The target is the CRISPR-associated protein Cas2.

Target sequence: MANNLFVTYDLIKTKNYPAVYEAIKSLGVAVKVTESNWYVNSHYNSEQAAQIVHKVMDSDDKLIVVDATNNYAYWYNISPETSKYMQSVWYK

Starting nanobody, numbered sequentially along the chain: EVQLVESGGGLVQAGGSLGLSCSASGLISSILGMGWYRQAPGKQREFVARIFRDGTTIYADTVKGRFTISRDNAKNTVYLQMNSLKPEDTAVYYCSSLSKRDGPYWGQGTLVTVSS

Computed backbone of the complex, before any changes:
Amino acid sequence: MANNLFVTYDLIKTKNYPAVYEAIKSLGVAVKVTESNWYVNSHYNSEQAAQIVHKVMDSDDKLIVVDATNNYAYWYNISPETSKYMQSVWYK
Amino acid sequence: EVQLVESGGGLVQAGGSLGLSCSASGLISSILGMGWYRQAPGKQREFVARIFRDGTTIYADTVKGRFTISRDNAKNTVYLQMNSLKPEDTAVYYCSSLSKRDGPYWGQGTLVTVSS
């Protein structure tokens, strides 16, 4: 039912961190793990959660959401090189 | 700068319904989403619902299926329709807005009391 999500971001330049924090907290029961990583117990999957958080981010901000319950991930603005590598090995 | 004004709070019996509204003014073009939070006595403020600029809506699990958020862009107003109210829904409800560069912004709050 609920998913164990890890939400990791890299906000480039001066950004409105509180808006991003509120978007993450709206996903479910959330706790900040590191400076830019959150755990969320959420009814959303990685794609849904990433789409929600991305709405309050800039186009140059990086985001990855890992669904540890279902072994999925969804990301924004990760280099094509890194994206291809992760996609090629994720399920090996 | 965004100013938010809530209205519609009050006393309602369990099982009843209540509608809240929140009007936004100021730098409207900066708003990415508007929504509602609530805070019961002695508890932390919790997320209730949000509607984004593109019309996408999200809800806390505790209100999903009972509450509906909607928006009137012409009036810069969001609404929260609360149905099947429970005593646990008793709280001060705060309108909120998220902007890309500043905020979040908060209204003054409106009290909703649900009696058994």
């Amino acid at each position: 039912m609920a998913n164990n999500l890890f939400v990791t971001y890299d906000l480039i330049k001066t950004k409105n961190y509180p808006a991003v924090y509120e978007a993450i907290k709206s996903l479910g029961v959330a706790v900040k793990v590191t400076e830019s990583n959150w755990y969320v117990n959420s009814h959303y999957n990685s794609e849904q959660a990433a789409q929600i958080v991305h709405k309050v981010m800039d186009s140059d901000d990086k985001l990855i959401v890992v669904d540890a319950t279902n072994n999925y991930a969804y990301w924004y603005n990760i280099s094509p090189e890194t994206s291809k590598y992760m996609q090629s090995v994720w399920y090996k | 700068e965004v100013q938010l004004v809530e209205s519609g709070g009050g006393l309602v019996q369990a099982g009843g319904s209540l509608g809240l509204s929140c009007s936004a003014s100021g730098l409207i073009s900066s708003i990415l989403g508007m929504g509602w939070y609530r805070q019961a006595p002695g508890k932390q403020r919790e997320f209730v619902a949000r509607i984004f600029r593109d019309g996408t809506t999200i809800y806390a699990d505790t209100v999903k299926g009972r509450f509906t958020i909607s928006r009137d862009n012409a009036k810069n107003t969001v609404y929260l329709q609360m149905n099947s109210l429970k005593p646990e829904d008793t709280a001060v409800y705060y309108c909120s807005s998220l902007s890309k560069r500043d905020g979040p912004y908060w209204g003054q709050g409106t009290l909703v009391t649900v009696s058994s």

All structures and binding outcomes here are computed predictions, not measurements.

## Variant 1

Modeling suggests that, with Phe52Leu + Leu98Phe, the binder loses affinity relative to the starting design, which serves as the baseline. In CDR2, Leu52 keeps the target's Lys55 but trades Ile52 for Val56. In CDR3, Phe98 adds the target's Pro18 to its contacts with Ala19 and Glu22, while the binder's Pro104 loses Pro18. New contacts from the binder's Arg50 and Lys100 apparently do not compensate.

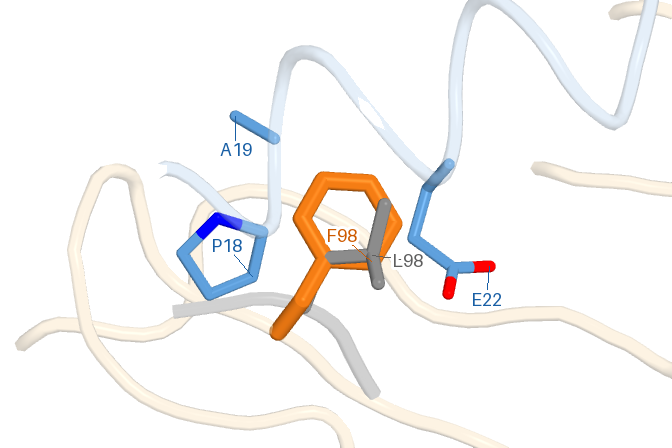
Leu98Phe near target Pro18, Ala19 and Glu22, with the old binder overlaid on the new pose, the old side chain gray, the new one orange and target residues blue. The close-ups each come from a single predicted structure, whose polar contacts are dashed; the discussion ignores those that don't recur across predictions.

## Variant 2

Ser99Thr + Arg101Tyr is predicted to bind about as well as the baseline and is not carried forward. Thr99 preserves a backbone hydrogen bond to the target's Asn16, which Tyr101 only grazes. The binder's positions 100 and 101 both lose their salt bridges to the target's Asp58, suggesting that these are dispensable here.

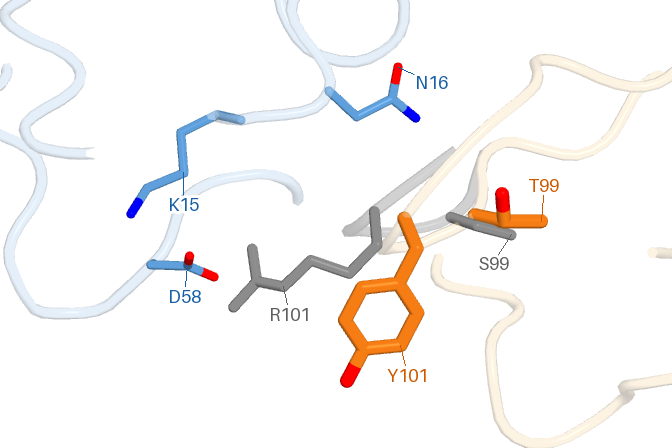
Ser99Thr + Arg101Tyr with target Lys15, Asn16 and Asp58.

## Variant 3

The predicted effect of Leu98Phe + Arg101Ile is strongly negative, and the binder cannot be placed reliably. Phe98 adds bulk against the target's Ala19 and Glu22, and Ile101 cannot pair with its Asp58. Lost charge alone is an unlikely explanation, given variant 2.

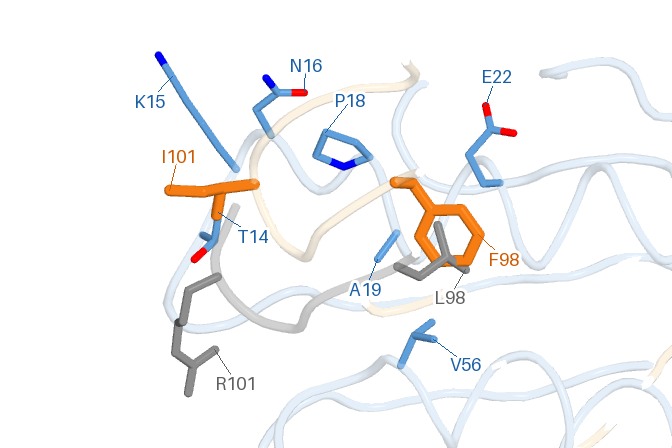
Leu98Phe + Arg101Ile with target residues including Asn16, Pro18, Ala19 and Glu22.

## Variant 4

With Asp54Ser + Tyr59Gln, modeled affinity falls sharply and no dependable complex emerges. In the baseline's CDR2, Asp54 forms a salt bridge with the target's Lys55, while Tyr59 only brushes its His43 and Tyr44. The lost charge pair is a plausible cause, though Tyr59 may also support the nanobody's own structure.

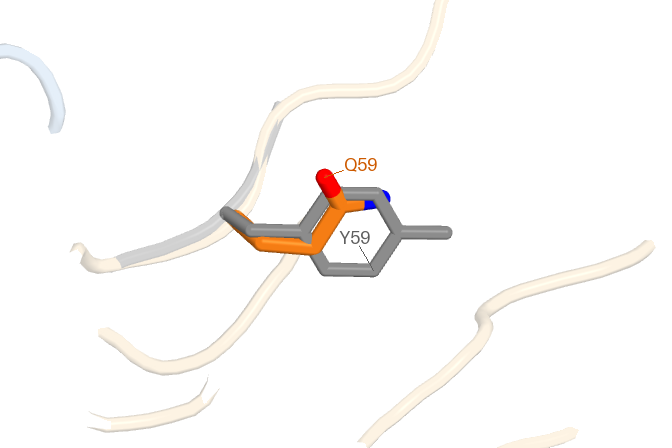
Tyr59Gln overlaid on the earlier pose, with no target residue close enough to draw.

## Variant 5

Thr56Gln + Pro104Val behaves as an improved binder in the model and becomes the baseline. In CDR2, the longer Gln56 keeps threonine's contact with the target's Lys55 and adds a hydrogen bond to it. In CDR3, Val104 rests against the target's Glu22 as well as Pro18.

Nearby, the binder's Lys100 and Gly103 gain backbone hydrogen bonds to the target's Asn16, and Arg101 reaches its Thr14. Removing proline's constraint may let the loop settle closer, but either replacement could account for the gain.

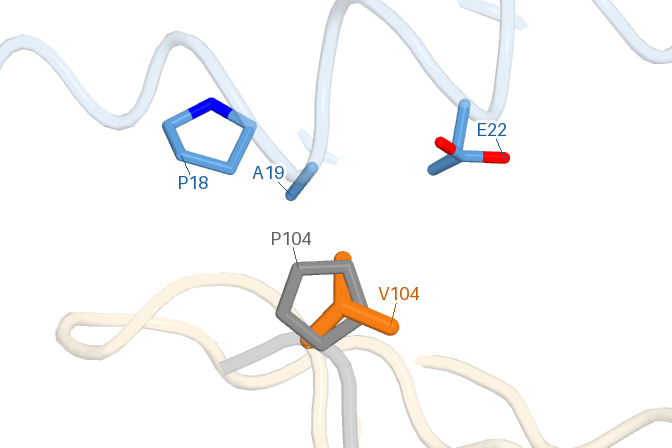
Pro104Val with target Pro18, Ala19 and Glu22.

## Variant 6

The computed effect of Phe52Trp + Gly103Met is strongly negative, leaving the binding mode uncertain. Tryptophan may be too large for phenylalanine's place against the target's Ile52 and Lys55. Methionine adds a side chain where glycine's backbone bonds to the target's Asn16, possibly disturbing the loop.

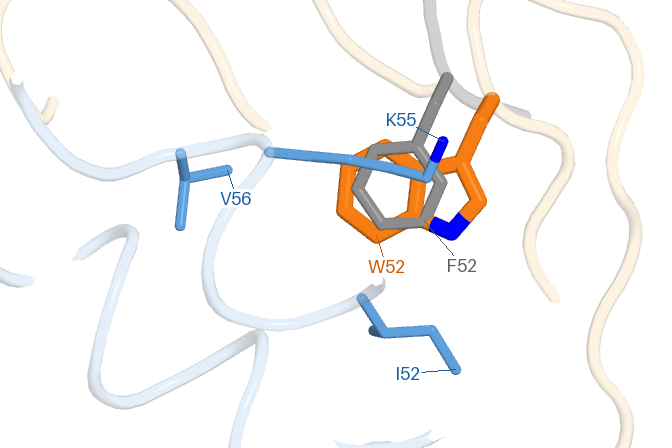
Phe52Trp with target Ile52, Lys55 and Val56.

## Variant 7

Modeling suggests that, with Phe52Gln + Lys100Asn, the binder loses much of its affinity and has no well-defined placement. Polar glutamine seems a poor substitute for a ring lying against the target's Ile52 and Lys55. Asn100 could in principle keep lysine's backbone bond to the target's Asn16, which points tentatively to position 52.

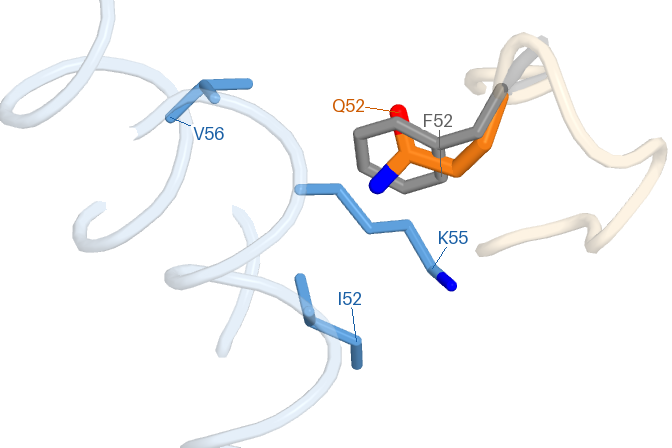
Phe52Gln overlaid on the earlier pose, with target Ile52, Lys55 and Val56.

## Variant 8

Phe52Leu + Leu98Tyr is predicted to be a severely compromised binder, without a reliable complex. The baseline's Leu98 lies against the target's Ala19 and Val56, a nonpolar patch that may not accommodate a phenol. As in variant 1, a ring is removed at 52 and added at 98, so their effects remain entangled.

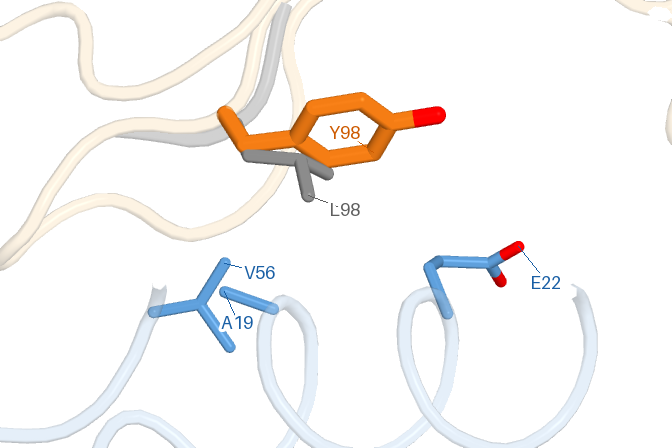
Leu98Tyr overlaid on the earlier pose, with target Ala19, Glu22 and Val56.

## Variant 9

The effect of Asp54Leu + Ile58Tyr on predicted binding is strongly negative, and the pose is unresolved. Leucine gives up the salt bridge to the target's Lys55, as serine does in variant 4. Tyrosine may also crowd the spot where the binder's Ile58 meets the target's Tyr44 and Ile52.

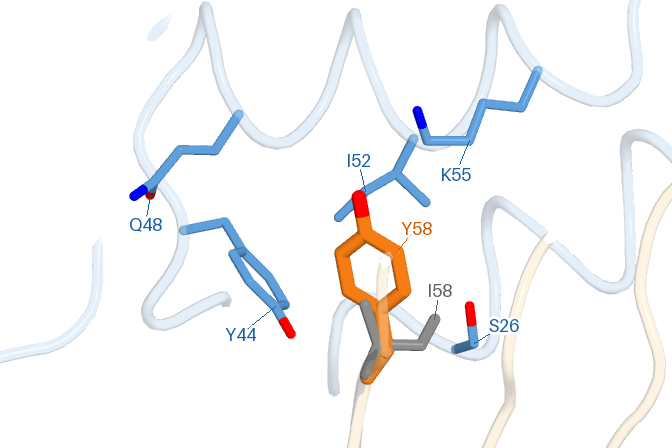
Ile58Tyr overlaid on the earlier pose, with target residues including Ser26, Tyr44 and Ile52.

## Variant 10

With Leu32Glu + Phe52Ile, modeled affinity drops steeply and the binder finds no convincing position. The CDR1 replacement puts a charge where leucine touches the target's nonpolar Val56. Isoleucine keeps position 52 hydrophobic but lacks the flat ring that covers the target's Ile52 and Lys55. Either could be costly.

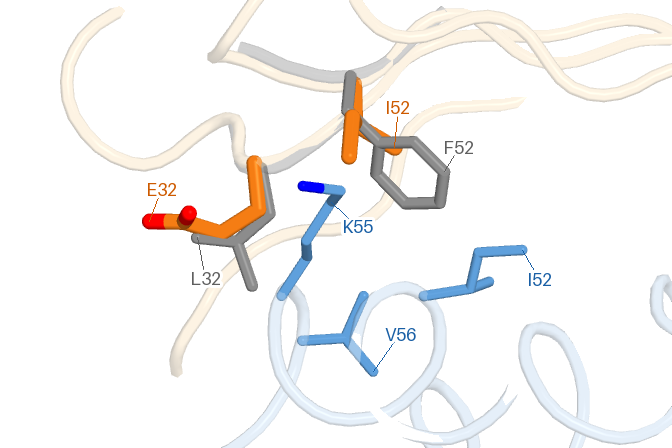
Leu32Glu + Phe52Ile overlaid on the earlier pose, with target Ile52, Lys55 and Val56.

## Variant 11

Tyr59Trp + Gly103Leu behaves as a weaker binder in the model. Trp59 turns a marginal contact with the target's Tyr44 into a backbone hydrogen bond, but Leu103 only skims its Ala19. The binder's positions 99, 100 and 103 lose their backbone bonds to the target's Asn16, and Arg101 leaves its Thr14.

The binder's Asp102 now meets the target's Tyr17 and Pro18, and Leu98 reaches its Ala23. CDR3 appears to shift, gaining packing that does not repay the lost hydrogen bonds.

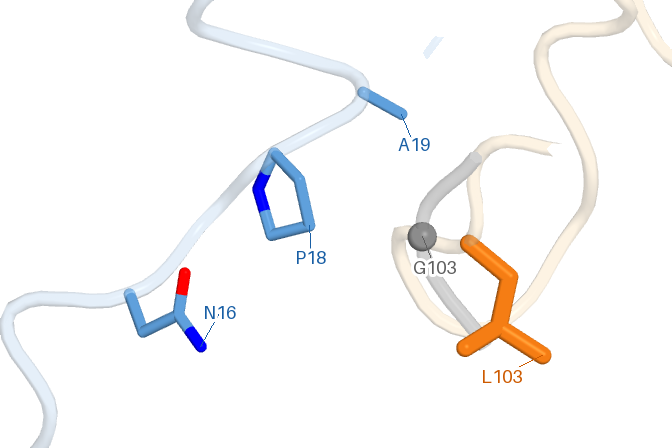
Gly103Leu with target Asn16, Pro18 and Ala19.

## Variant 12

The predicted effect of Phe52Pro + Gly103Arg is strongly negative, with no trustworthy pose. Proline removes the ring from the target's Ile52 and Lys55 and may distort CDR2. Arginine, like methionine and leucine before it, adds bulk where glycine lets CDR3 approach the target's Asn16.

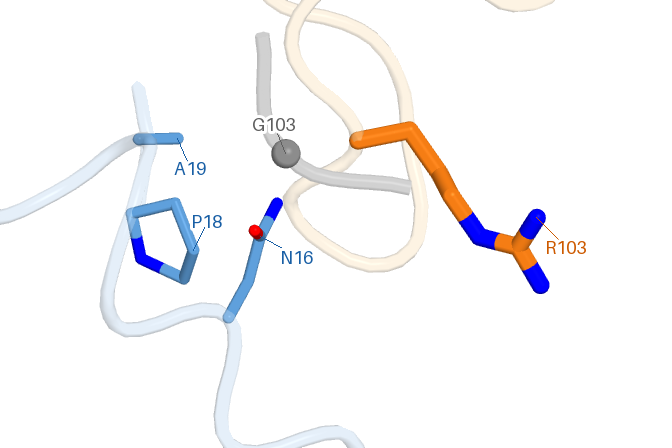
Gly103Arg overlaid on the earlier pose, with target Asn16, Pro18 and Ala19.

## Variant 13

Modeling suggests that, with Arg101Ile + Val104Pro, the binder loses much of its affinity and cannot be positioned with confidence. Isoleucine cannot reproduce arginine's side-chain hydrogen bonding near the target's Thr14, and proline undoes the valine that touches its Pro18 and Glu22. The starting design accommodates proline, so the reversion alone is an unlikely explanation. Ile101 alongside Pro104 also fares badly in variant 3.

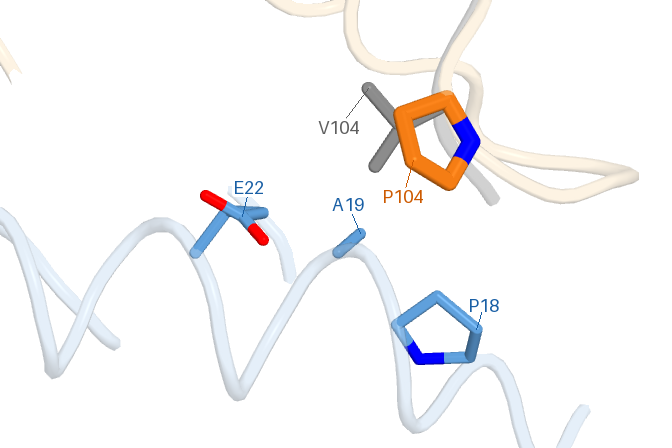
Val104Pro with target Pro18, Ala19 and Glu22.

## Variant 14

Phe52Met + Ile58Met is predicted to bind far less well, and its placement is doubtful. Both original side chains touch the target's Ile52, flanked by its Lys55 and Tyr44. Flexible methionines keep the hydrophobic character, so shape and rigidity may matter too.

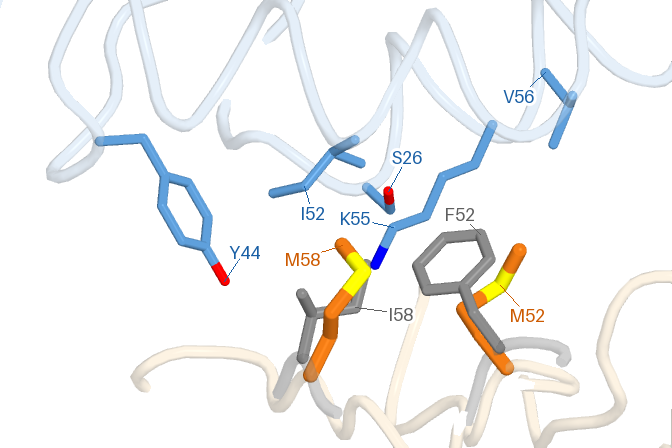
Phe52Met + Ile58Met with target Ser26, Tyr44, Ile52, Lys55 and Val56.

## Variant 15

The computed effect of Ile58Val + Ser99Val is positive, and this becomes the baseline. The smaller Val58 keeps the target's Tyr44 and Ile52 and adds Ser26, perhaps by letting CDR2 sit closer. Val99 retains the backbone bond to the target's Asn16, so serine's hydroxyl appears unnecessary.

The gain comes although the binder's Arg50 and Lys100 lose hydrogen bonds to the target's Ser26 and Asn16, respectively. Neither replacement can be credited alone.

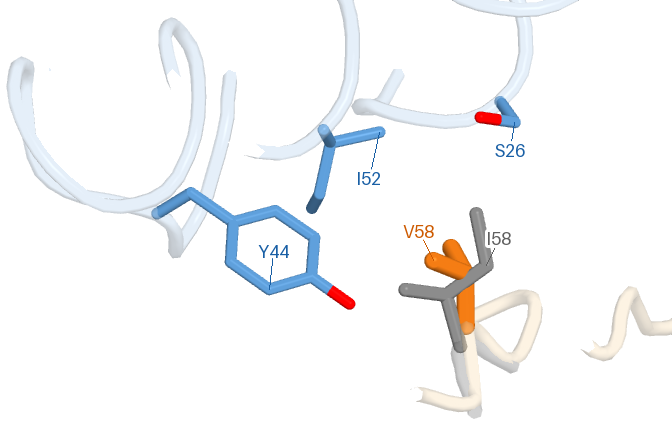
Ile58Val with target Ser26, Tyr44 and Ile52.

## Variant 16

With Phe52Asn + Arg101Met, predicted affinity falls sharply and no credible complex forms. Small, polar asparagine is unlikely to cover the target's Ile52 and Lys55 as phenylalanine does. Methionine might keep arginine's contact with the target's Thr14, but not its salt bridge to Asp58.

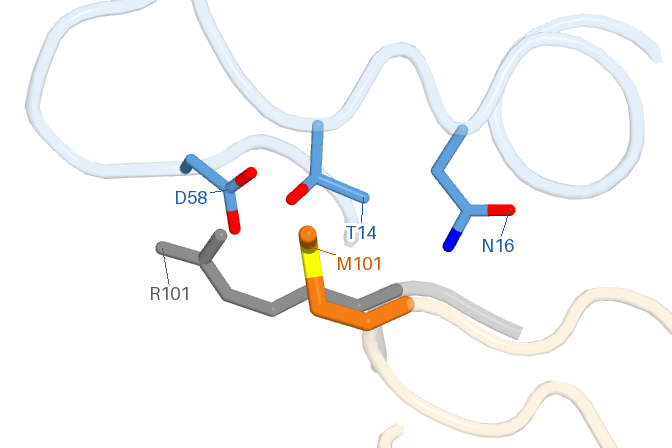
Arg101Met overlaid on the earlier pose, with target Thr14, Asn16 and Asp58.

## What the predictions favor

The best design is variant 15, carrying Thr56Gln + Ile58Val + Ser99Val + Pro104Val. It is predicted to bind far better than the start, with moderate confidence in its interface.

Final sequence: EVQLVESGGGLVQAGGSLGLSCSASGLISSILGMGWYRQAPGKQREFVARIFRDGQTVYADTVKGRFTISRDNAKNTVYLQMNSLKPEDTAVYYCSSLVKRDGVYWGQGTLVTVSS

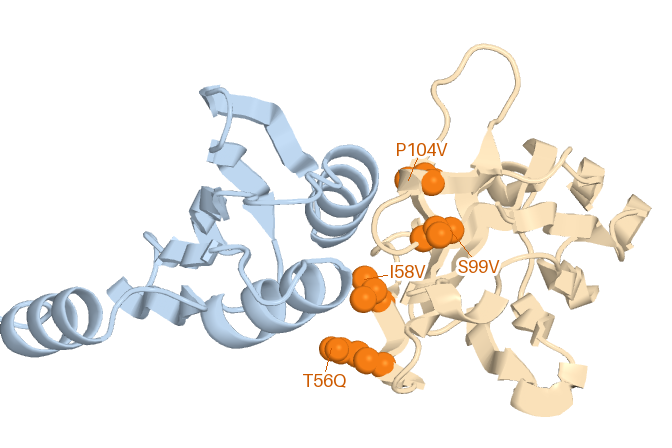
The final complex, with the target pale blue, the binder pale orange and changed side chains as orange spheres.

Around the target's Ile52 and Lys55, the predictions favor a binder with phenylalanine at 52, an acid at 54, a hydrogen-bonding glutamine at 56 and a compact, branched valine at 58. The binder's Leu32 and Leu98 cover the target's Val56, with Leu98 also meeting Ala19 and Glu22. Framework residues Tyr37 and Phe47, never varied, engage the target's Glu22 and Ser26.

In CDR3, the predictions favor backbone bonding to the target's Asn16, with valine at 99 and glycine at 103, and valine at 104 against the target's Pro18. The binder's Arg101 pairs with the target's Asp58, although tyrosine is tolerated there in one combination.

Replacements to avoid are those that remove the binder's Phe52, Asp54 or Gly103, or introduce a ring at 58 or 98, a charge at 32, or isoleucine or methionine at 101. All are tested only in pairs, so the case is strongest where the pattern recurs, above all at Phe52.